# Reading a nanobody interface on steroid delta-isomerase

The target is steroid delta-isomerase from Nocardioides, an enzyme of the kind that shifts a double bond within a steroid.

Target sequence: MGASRETILETIQKYVDLVATGSSADVVALYADGATLEDPVGSDVLTTREQIASFYGTLDGLEQSGRLLFARVAGNEAAFSFELATKAGDQTFTLAPIDVMTFDDDGRITSMRAFWSGEDMAVS

Starting nanobody: QVQLVETGGGLVQPGGSLRLSCTASGFTENTLFATWYRQAPGKQRELVAVIIPAYNGKNYTDSVRGRFTISRDNTKNMVYLQMNSLKPEDTAVYYCNVDDTPSWGQGTQVTVSS

Predicted starting complex, target first:
């Protein structure tokens, strides 16, 4: 029995909120054991909880805000985009990646691939 | 107490290259982002480049885009600015900063002869 569409959408919204203003530990808790992360697509695929924790830990302390733009759910998979704004110095860096996730029956993330590159980053 | 030391400046002819280095000490963990600024005499300090390691995100002011490259060595807490195709208007004192620390180094002078 797969996770419901409602559970998947709730996980996506939690992910966006936690990435932006939550703790890296709370983000990592959304992932299933054995999950993989490729962010951005084309970079090394992270395959251990320790690697995934280290990845999200680089965000701890950044002054950020996030907003979900759209999401599409199909079975146990989803694609969504969100806007993440990061303050660095007197500038704001804004990125709106497209993320593709798969989920287990409990709604935990089993894989995540984020589509973006430096050309997608806006500066204001 | 974060301390910043910039090195690698010098006198160079137009079209030449320099590589600036920034050592940040007093940190116990990796930096969240790093920036290079420059200040020419009589002008305000202006942003040159920024790197956000979490994204491997990099951006540059328009006047240096395609000529300068910011990079970072996480194992050494070092930030670099590779400056190619230097122009007289790049003449300035260059400063690095990490994580918006209020501390500044003395900077490193870059002079591109006309």
């Amino acid at each position: 029995m797969g996770a419901s569409r409602e559970t998947i959408l709730e996980t996506i919204q939690k992910y966006v909120d936690l990435v932006a203003t939550g703790s890296s530990a709370d983000v990592v808790a959304l992932y299933a054991d054995g999950a993989t992360l490729e962010d951005p697509v084309g970079s090394d695929v992270l395959t251990t909880r320790e690697q995934i924790a280290s990845f999200y830990g680089t965000l701890d302390g950044l002054e950020q805000s996030g907003r979900l733009l759209f999401a599409r759910v199909a079975g146990n998979e989803a694609a969504f985009s969100f806007e993440l704004a990061t303050k660095a110095g007197d500038q704001t860096f804004t990125l709106a990646p497209i993320d593709v996730m798969t989920f287990d029956d409990d709604g935990r993330i089993t894989s995540m691939r984020a589509f973006w590159s430096g050309e997608d980053m806006a500066v204001s | 107490q974060v301390q910043l030391v910039e090195t690698g400046g010098g006198l160079v002819q137009p079209g030449g290259s320099l590589r600036l280095s920034c050592t940040a000490s007093g940190f116990t963990e990796n930096t969240l982002f790093a920036t290079w600024y420059r200040q020419a005499p009589g002008k305000q300090r202006e942003l040159v480049a920024v790197i956000i390691p979490a994204y491997n995100g990099k951006n540059y002011t328009d006047s240096v885009r395609g000529r300068f490259t910011i990079s970072r060595d996480n194992t050494k807490n070092m930030v670099y600015l590779q400056m190619n195709s230097l122009k007289p208007e790049d003449t300035a004192v260059y400063y690095c900063n990490v994580d918006d620390t209020p501390s500044w180094g003395q900077g490193t002078q870059v002079t591109v002869s006309s």

The site on the target combines a helix and loop running from Gly57 to Leu62, a strand-and-loop stretch from Leu84 to Phe93, and nearby Gln64, Trp116, Met121 and Val123. Much of it is hydrophobic. The 114-residue nanobody meets it with all three binding loops, CDR1, CDR2 and CDR3, and with framework Leu47.

Numbering is sequential along each chain and follows no antibody scheme. Swaps are always in the binder, and each variant is built on and compared with the parent sequence, the best design so far. All structures and outcomes here are computed estimates, with nothing measured.

## CDR2 and the flanking loops

What happens when Val50Gln and Tyr55Glu arrive together? Predicted affinity is far lower. In the parent sequence, Val50 rests against target Phe93, while Tyr55 lies among target Leu59, Trp116 and Met121 and hydrogen-bonds to Thr86. The variant cannot be placed reliably, but an amide and an acid seem poor partners for these oily surfaces.

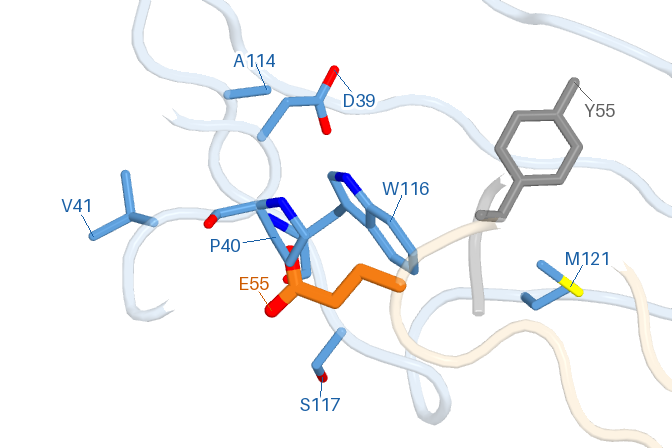
Tyr55Glu overlaid on the parent's pose near Trp116 and Met121, with the old side chain gray, the new orange and target residues blue. Dashes in these pictures mark polar contacts in a single prediction; the text goes by what most predictions agree on, which may be fewer bonds.

How about Val50Ala with Asn59Lys? This pair comes out behind in the prediction. Both original residues touch target Phe93, and the asparagine also reaches Val123. With no dependable new structure, we can only infer that alanine covers too little or that lysine brings unwelcome charge.

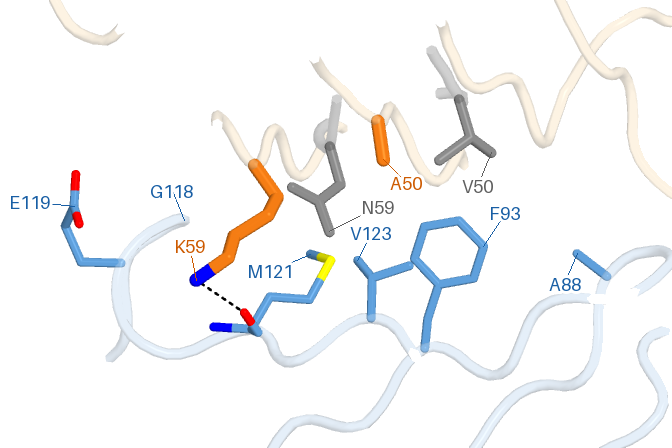
Asn59Lys and Val50Ala beside target Phe93, Met121 and Val123.

What do Leu32Ile, Tyr55Ser and Asn59Asp do together? The result is expected to be a much weaker binder, and its position is uncertain. Binder Leu32 originally lies against target Gly61 and Leu62. Serine could hardly fill the tyrosine's space, though altered branching at 32 and a charge at 59 may also matter.

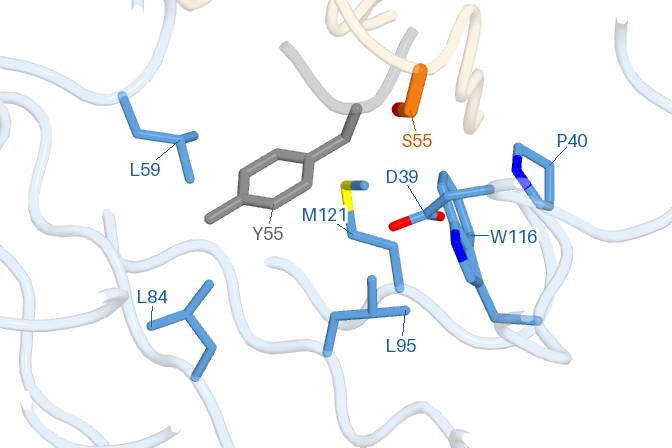
Tyr55Ser among target Leu59, Leu84, Trp116 and Met121.

And if the replacements are all hydrophobic: Leu32Phe, Phe33Val and Asn59Val? Predicted affinity is lower, with no clear binding arrangement. The parent's Phe33 covers target Ala88 and Gly89, which a short valine may not reach. Shape probably matters alongside oiliness.

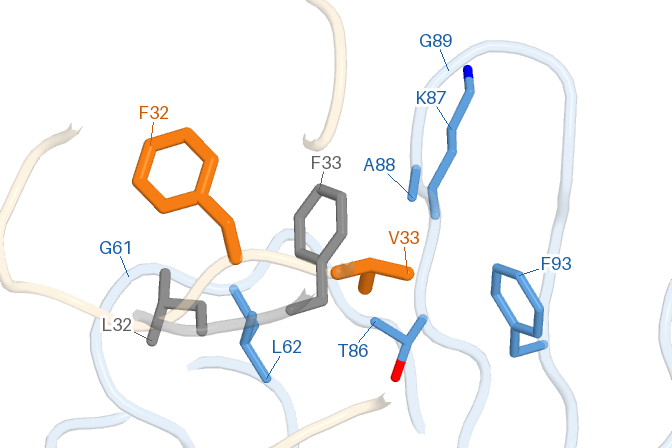
Phe33Val and Leu32Phe near target Gly61, Leu62, Ala88 and Gly89.

Where do Asn59Ala and Asp100Ser leave us? Behind the parent sequence in the prediction. Binder Asp100 originally touches target Gly89 and hydrogen-bonds to its backbone. The new contacts are unresolved, but shorter side chains could forfeit both that bond and the asparagine's contact with target Phe93 and Val123.

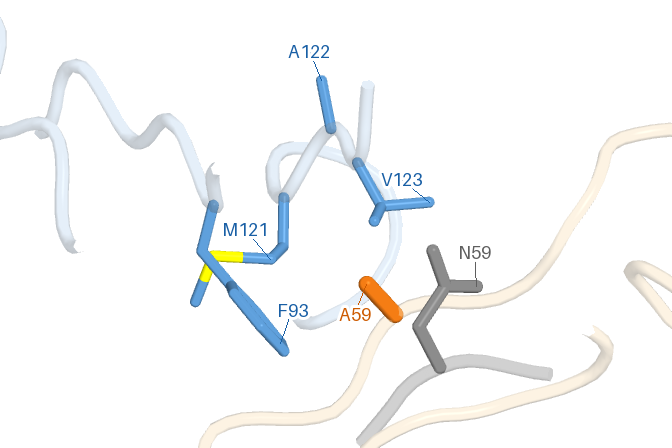
Asn59Ala beside target Phe93 and Val123.

What does added bulk do, through Ala54Ile and Asp100Leu? The variant is expected to be a weaker binder, and it finds no convincing placement. Binder Ala54 sits against target Thr58 and Leu59, where isoleucine might crowd the helix. Leucine's side chain, meanwhile, cannot make the aspartate's hydrogen bond.

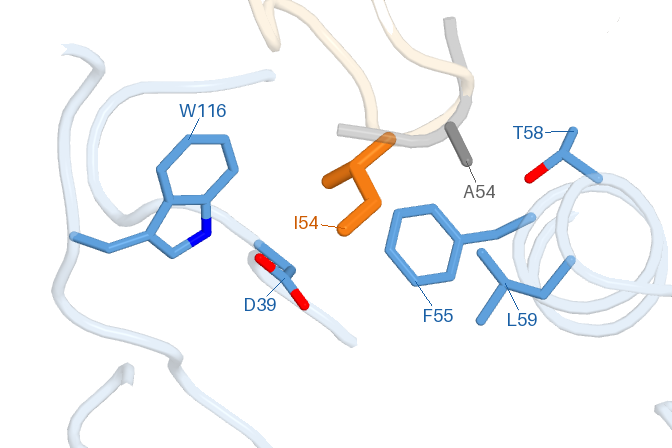
Ala54Ile near target Thr58, Leu59 and Trp116.

How do Phe33Lys and Tyr55Val fare? They come out far behind in the prediction. The binder gives up one ring against target Ala88 and Gly89 and another against Leu59, Trp116 and Met121. Lost aromatic surface is a plausible cause, though no trustworthy structure confirms it.

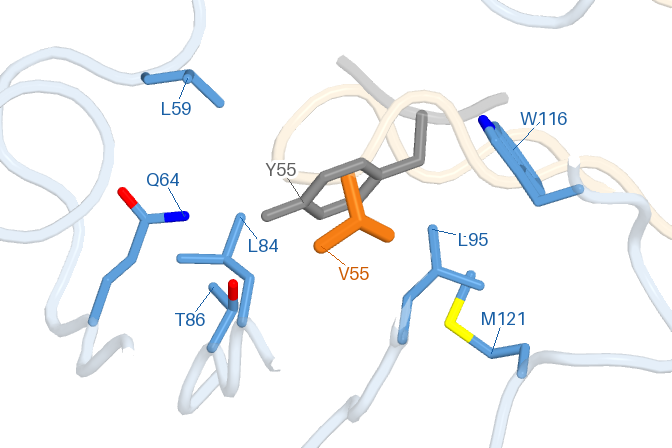
Tyr55Val among target Leu59, Thr86, Trp116 and Met121.

What about Ile52Met with Asp100Arg? Predicted affinity is lower, and the geometry is unsettled. Binder Ile52 nestles among target Leu62, Thr86, Ala88 and Phe93, where flexible methionine may fit less snugly. Arginine also reverses the charge beside target Gly89 and removes a hydrogen-bond acceptor.

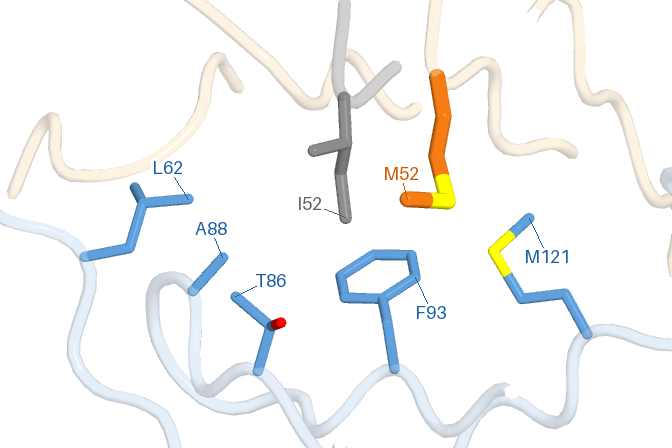
Ile52Met among target Leu62, Thr86, Ala88 and Phe93.

Which way do Phe33Val and Tyr55Arg move the design? It is expected to be a weaker binder. Both rings again leave their target patches. Arginine's long stem might replace some of tyrosine's surface, but without a reliable pose that remains speculation.

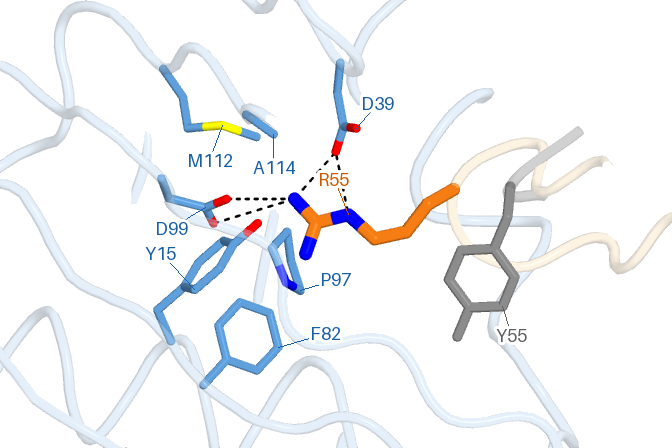
Tyr55Arg with target Tyr15, Asp39, Phe82 and Asp99.

## Along CDR2

What follows from Pro53Asn and Lys58Thr, at positions with no steady target contact? Predicted affinity is higher, and both swaps enter the parent sequence. The contacts do little to explain it: binder Asn53 has no stable partner, binder Thr58 only grazes target Phe93, and Asp100 loses its packing against target Gly89. Perhaps the loop adopts its bound shape more easily.

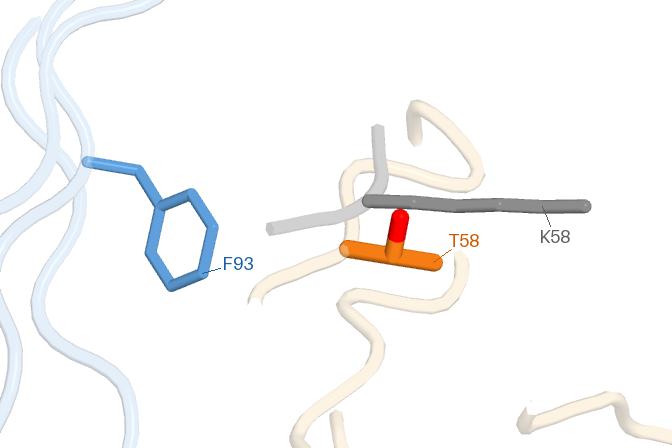
Lys58Thr beside target Phe93.

Now what do Ile52Leu and Gly57Ala bring? The pair comes out ahead in the prediction and is carried forward. Leu52 keeps target Thr86 and Phe93 but releases Leu62 and Ala88. Ala57 presses against target Phe93 and Met121, which glycine merely brushed. Binder Val50 also gains contact with target Gln91, and Asn59 hydrogen-bonds to it. The added methyl may fill a gap, though neither swap is tested alone.

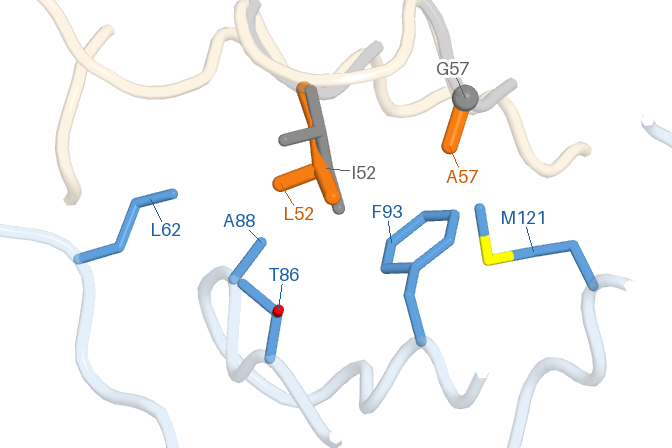
Ile52Leu and Gly57Ala near target Thr86, Phe93 and Met121.

What if Leu52Ile restores the earlier residue alongside Tyr55Gln? Predicted affinity is far lower. In the current parent sequence, Tyr55 touches target Leu59, Leu84, Trp116 and Met121, and its hydrogen bond goes to Gln64. The variant sits differently: Gln55 meets target Ser43, and position 52 leaves target Thr86 and Phe93 for Trp116 and Met121. This suggests that the tyrosine helps set the binder's orientation.

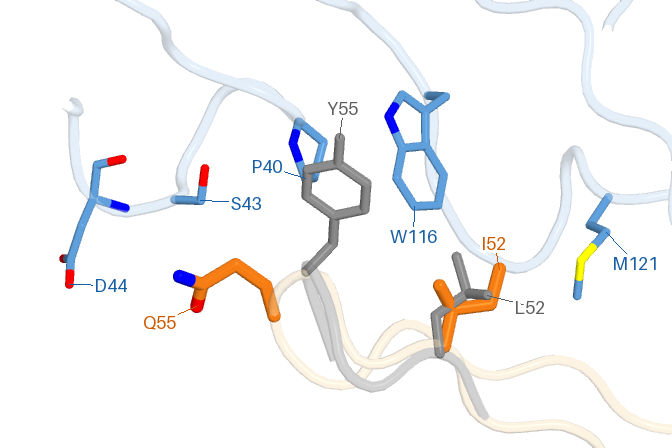
Tyr55Gln and Leu52Ile near target Ser43, Trp116 and Met121, with the old binder overlaid on the new pose.

## CDR1 beside CDR2

How does Leu32Phe combine with Ala57Arg? The variant comes out behind in the prediction. Phe32 adds target Thr58 and Asp60 to its neighbours, Arg57 retains target Phe93 and Met121, and other contacts appear. Yet binder Phe33 loses target Gly89, and Tyr55 loses target Leu59 and Met121. The bulkier residues may buy new contacts at the expense of more useful ones.

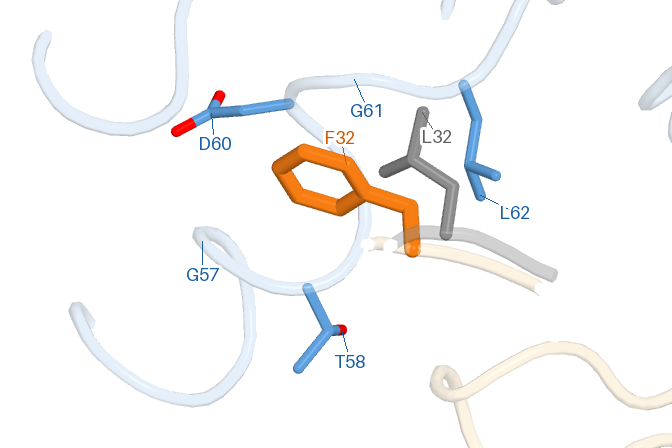
Leu32Phe against target Thr58, Asp60, Gly61 and Leu62.

What if the tyrosine changes places, through Leu52Tyr and Tyr55Asp? A much weaker binder is expected, with no credible pose. The new ring may crowd target Thr86 and Phe93, while aspartate offers a short, charged group to a largely hydrophobic pocket.

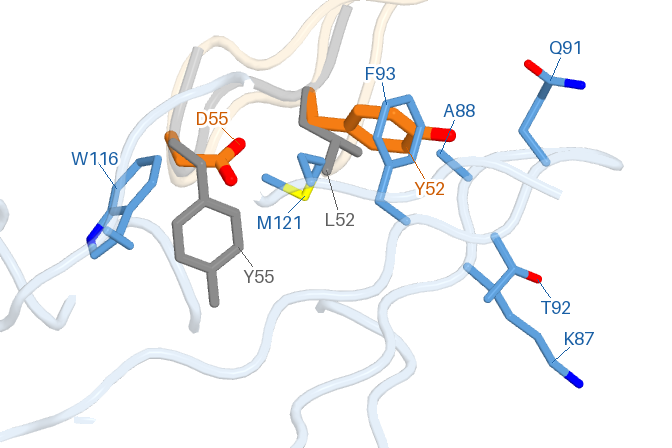
Tyr55Asp and Leu52Tyr overlaid on the parent's pose near target Phe93, Trp116 and Met121.

Do Ala34Ser and Asn56Gly make a difference? Yes, predicted affinity is lower. Neither position steadily touches the target before or after, but binder Tyr55 loses target Met121. An indirect effect on loop shape or flexibility is possible.

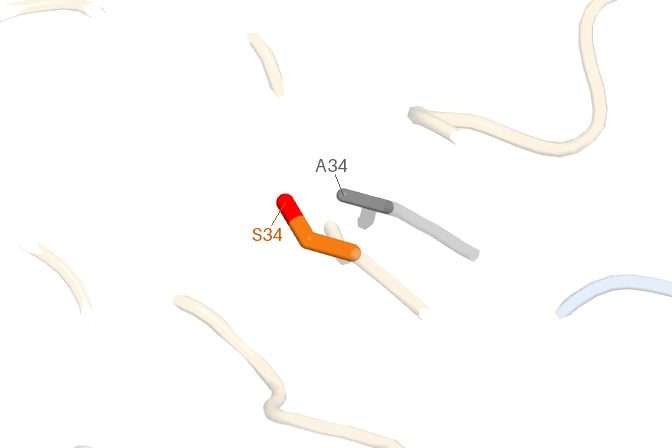
Ala34Ser, with no target residue close enough to draw.

What comes of Phe33Asp, Tyr55Trp and Thr58Tyr? They fall far behind in the prediction, and the binder shifts. Trp55 keeps the tyrosine's hydrophobic neighbours but lacks its bond to target Gln64. Asp33 only skims target Ala88, and Tyr58 skims target Phe93. Binder Val50 loses target Gln91, although Asp100 gains a backbone hydrogen bond to target Gly89. With so much changing, tryptophan alone cannot take the blame.

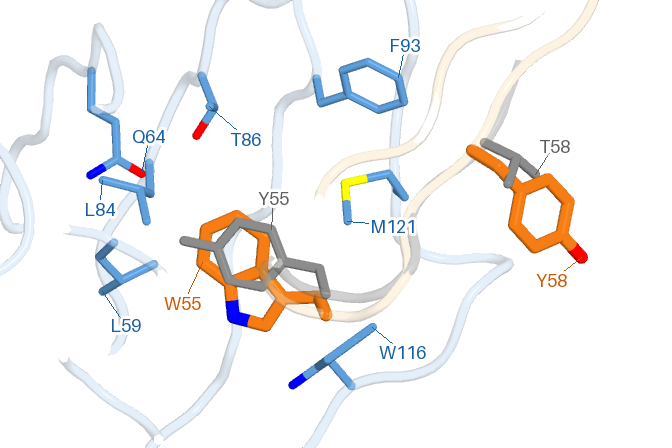
Tyr55Trp and Thr58Tyr with target Leu59, Gln64, Phe93 and Trp116.

And Leu52Met, Tyr55Asp and Thr58Tyr? Predicted affinity is far lower, and the new contacts cannot be assigned. Aspartate again replaces the ring facing target Leu59, Leu84, Trp116 and Met121. Stripping water from a charge there is probably costly, though the other swaps may contribute.

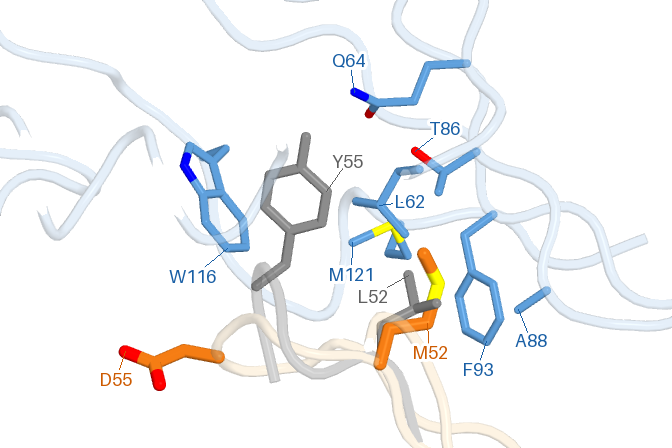
Tyr55Asp and Leu52Met overlaid on the parent's pose near target Gln64, Thr86 and Phe93.

## Across the three loops

What do Asn30Lys, Asp99Asn and Pro102Asp change? The variant is expected to be a stronger binder and becomes the parent sequence. None of these positions has a steady target contact beforehand, and 99 and 102 still have none. Lys30 now hydrogen-bonds to the backbone of target Gly57, a natural pairing of amine and carbonyl. Binder Asp100 settles against target Gly89 again, while Tyr55 loses target Trp116. The new bond may help, but the result belongs to the swaps together.

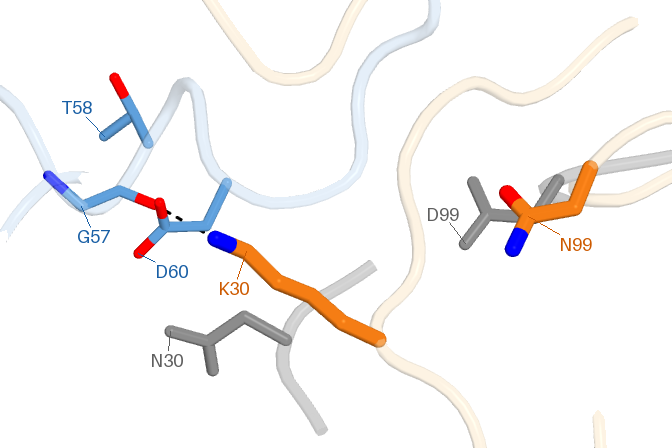
Asn30Lys and Asp99Asn, shown with target Gly57, Thr58 and Asp60.

How does this parent respond to Leu32Phe, Val50Thr and Leu52Asp? The variant comes out far behind in the prediction, without a well-defined placement. Binder Val50 and Leu52 both lean on target Phe93, so a hydroxyl and an acid probably suit that ring poorly. Phenylalanine may also disturb the fit at target Gly61 and Leu62.

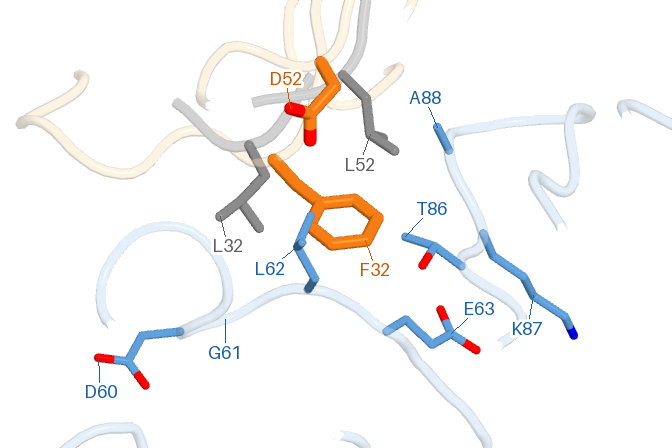
Leu32Phe and Leu52Asp overlaid on the parent's pose near target Gly61, Leu62 and Thr86.

## The whole interface

The best design carries Asn30Lys, Ile52Leu, Pro53Asn, Gly57Ala, Lys58Thr, Asp99Asn and Pro102Asp. Its predicted affinity is far higher than the starting nanobody's, and its interface is modelled with confidence.

Final sequence: QVQLVETGGGLVQPGGSLRLSCTASGFTEKTLFATWYRQAPGKQRELVAVILNAYNATNYTDSVRGRFTISRDNTKNMVYLQMNSLKPEDTAVYYCNVNDTDSWGQGTQVTVSS

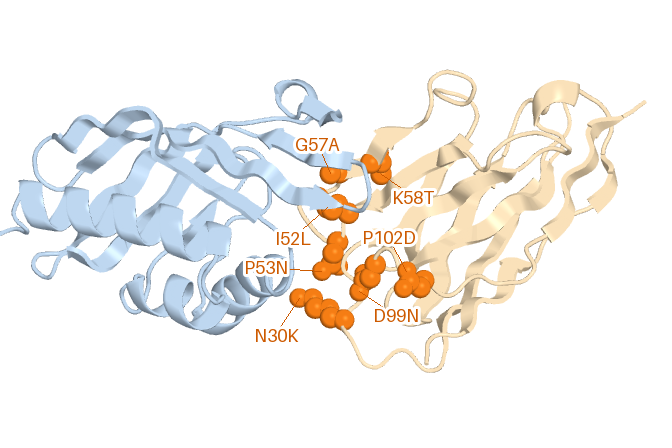
The final complex, with the target pale blue, the binder pale orange and side chains that differ from the start as orange spheres.

So what does this target want? The predictions favor a hydrophobic centre built on CDR2. Binder Tyr55 supplies a ring for target Leu59, Leu84 and Met121 and a hydrogen bond for Gln64. Modest nonpolar side chains, Val50, Leu52 and Ala57, surround target Phe93, while small Ala54 fits against the helix. In CDR1, Leu32 covers target Gly61 and Leu62, and Phe33 covers target Ala88 and Gly89.

Around that centre they favor hydrogen bonds: binder Asn59 to target Gln91, and binder Lys30 and Asn53 to the backbones of target Gly57 and Thr58, respectively, in the final model. Binder Asp100 stays beside target Gly89.

Because the swaps come in groups, single-position lessons remain inferences. Still, the predictions argue against added bulk at binder positions 32, 54 and 57, polar groups at 50 and 52, and replacing Phe33, Asn59 or Asp100. Above all, they favor keeping Tyr55: every variant without it comes out behind, usually far behind.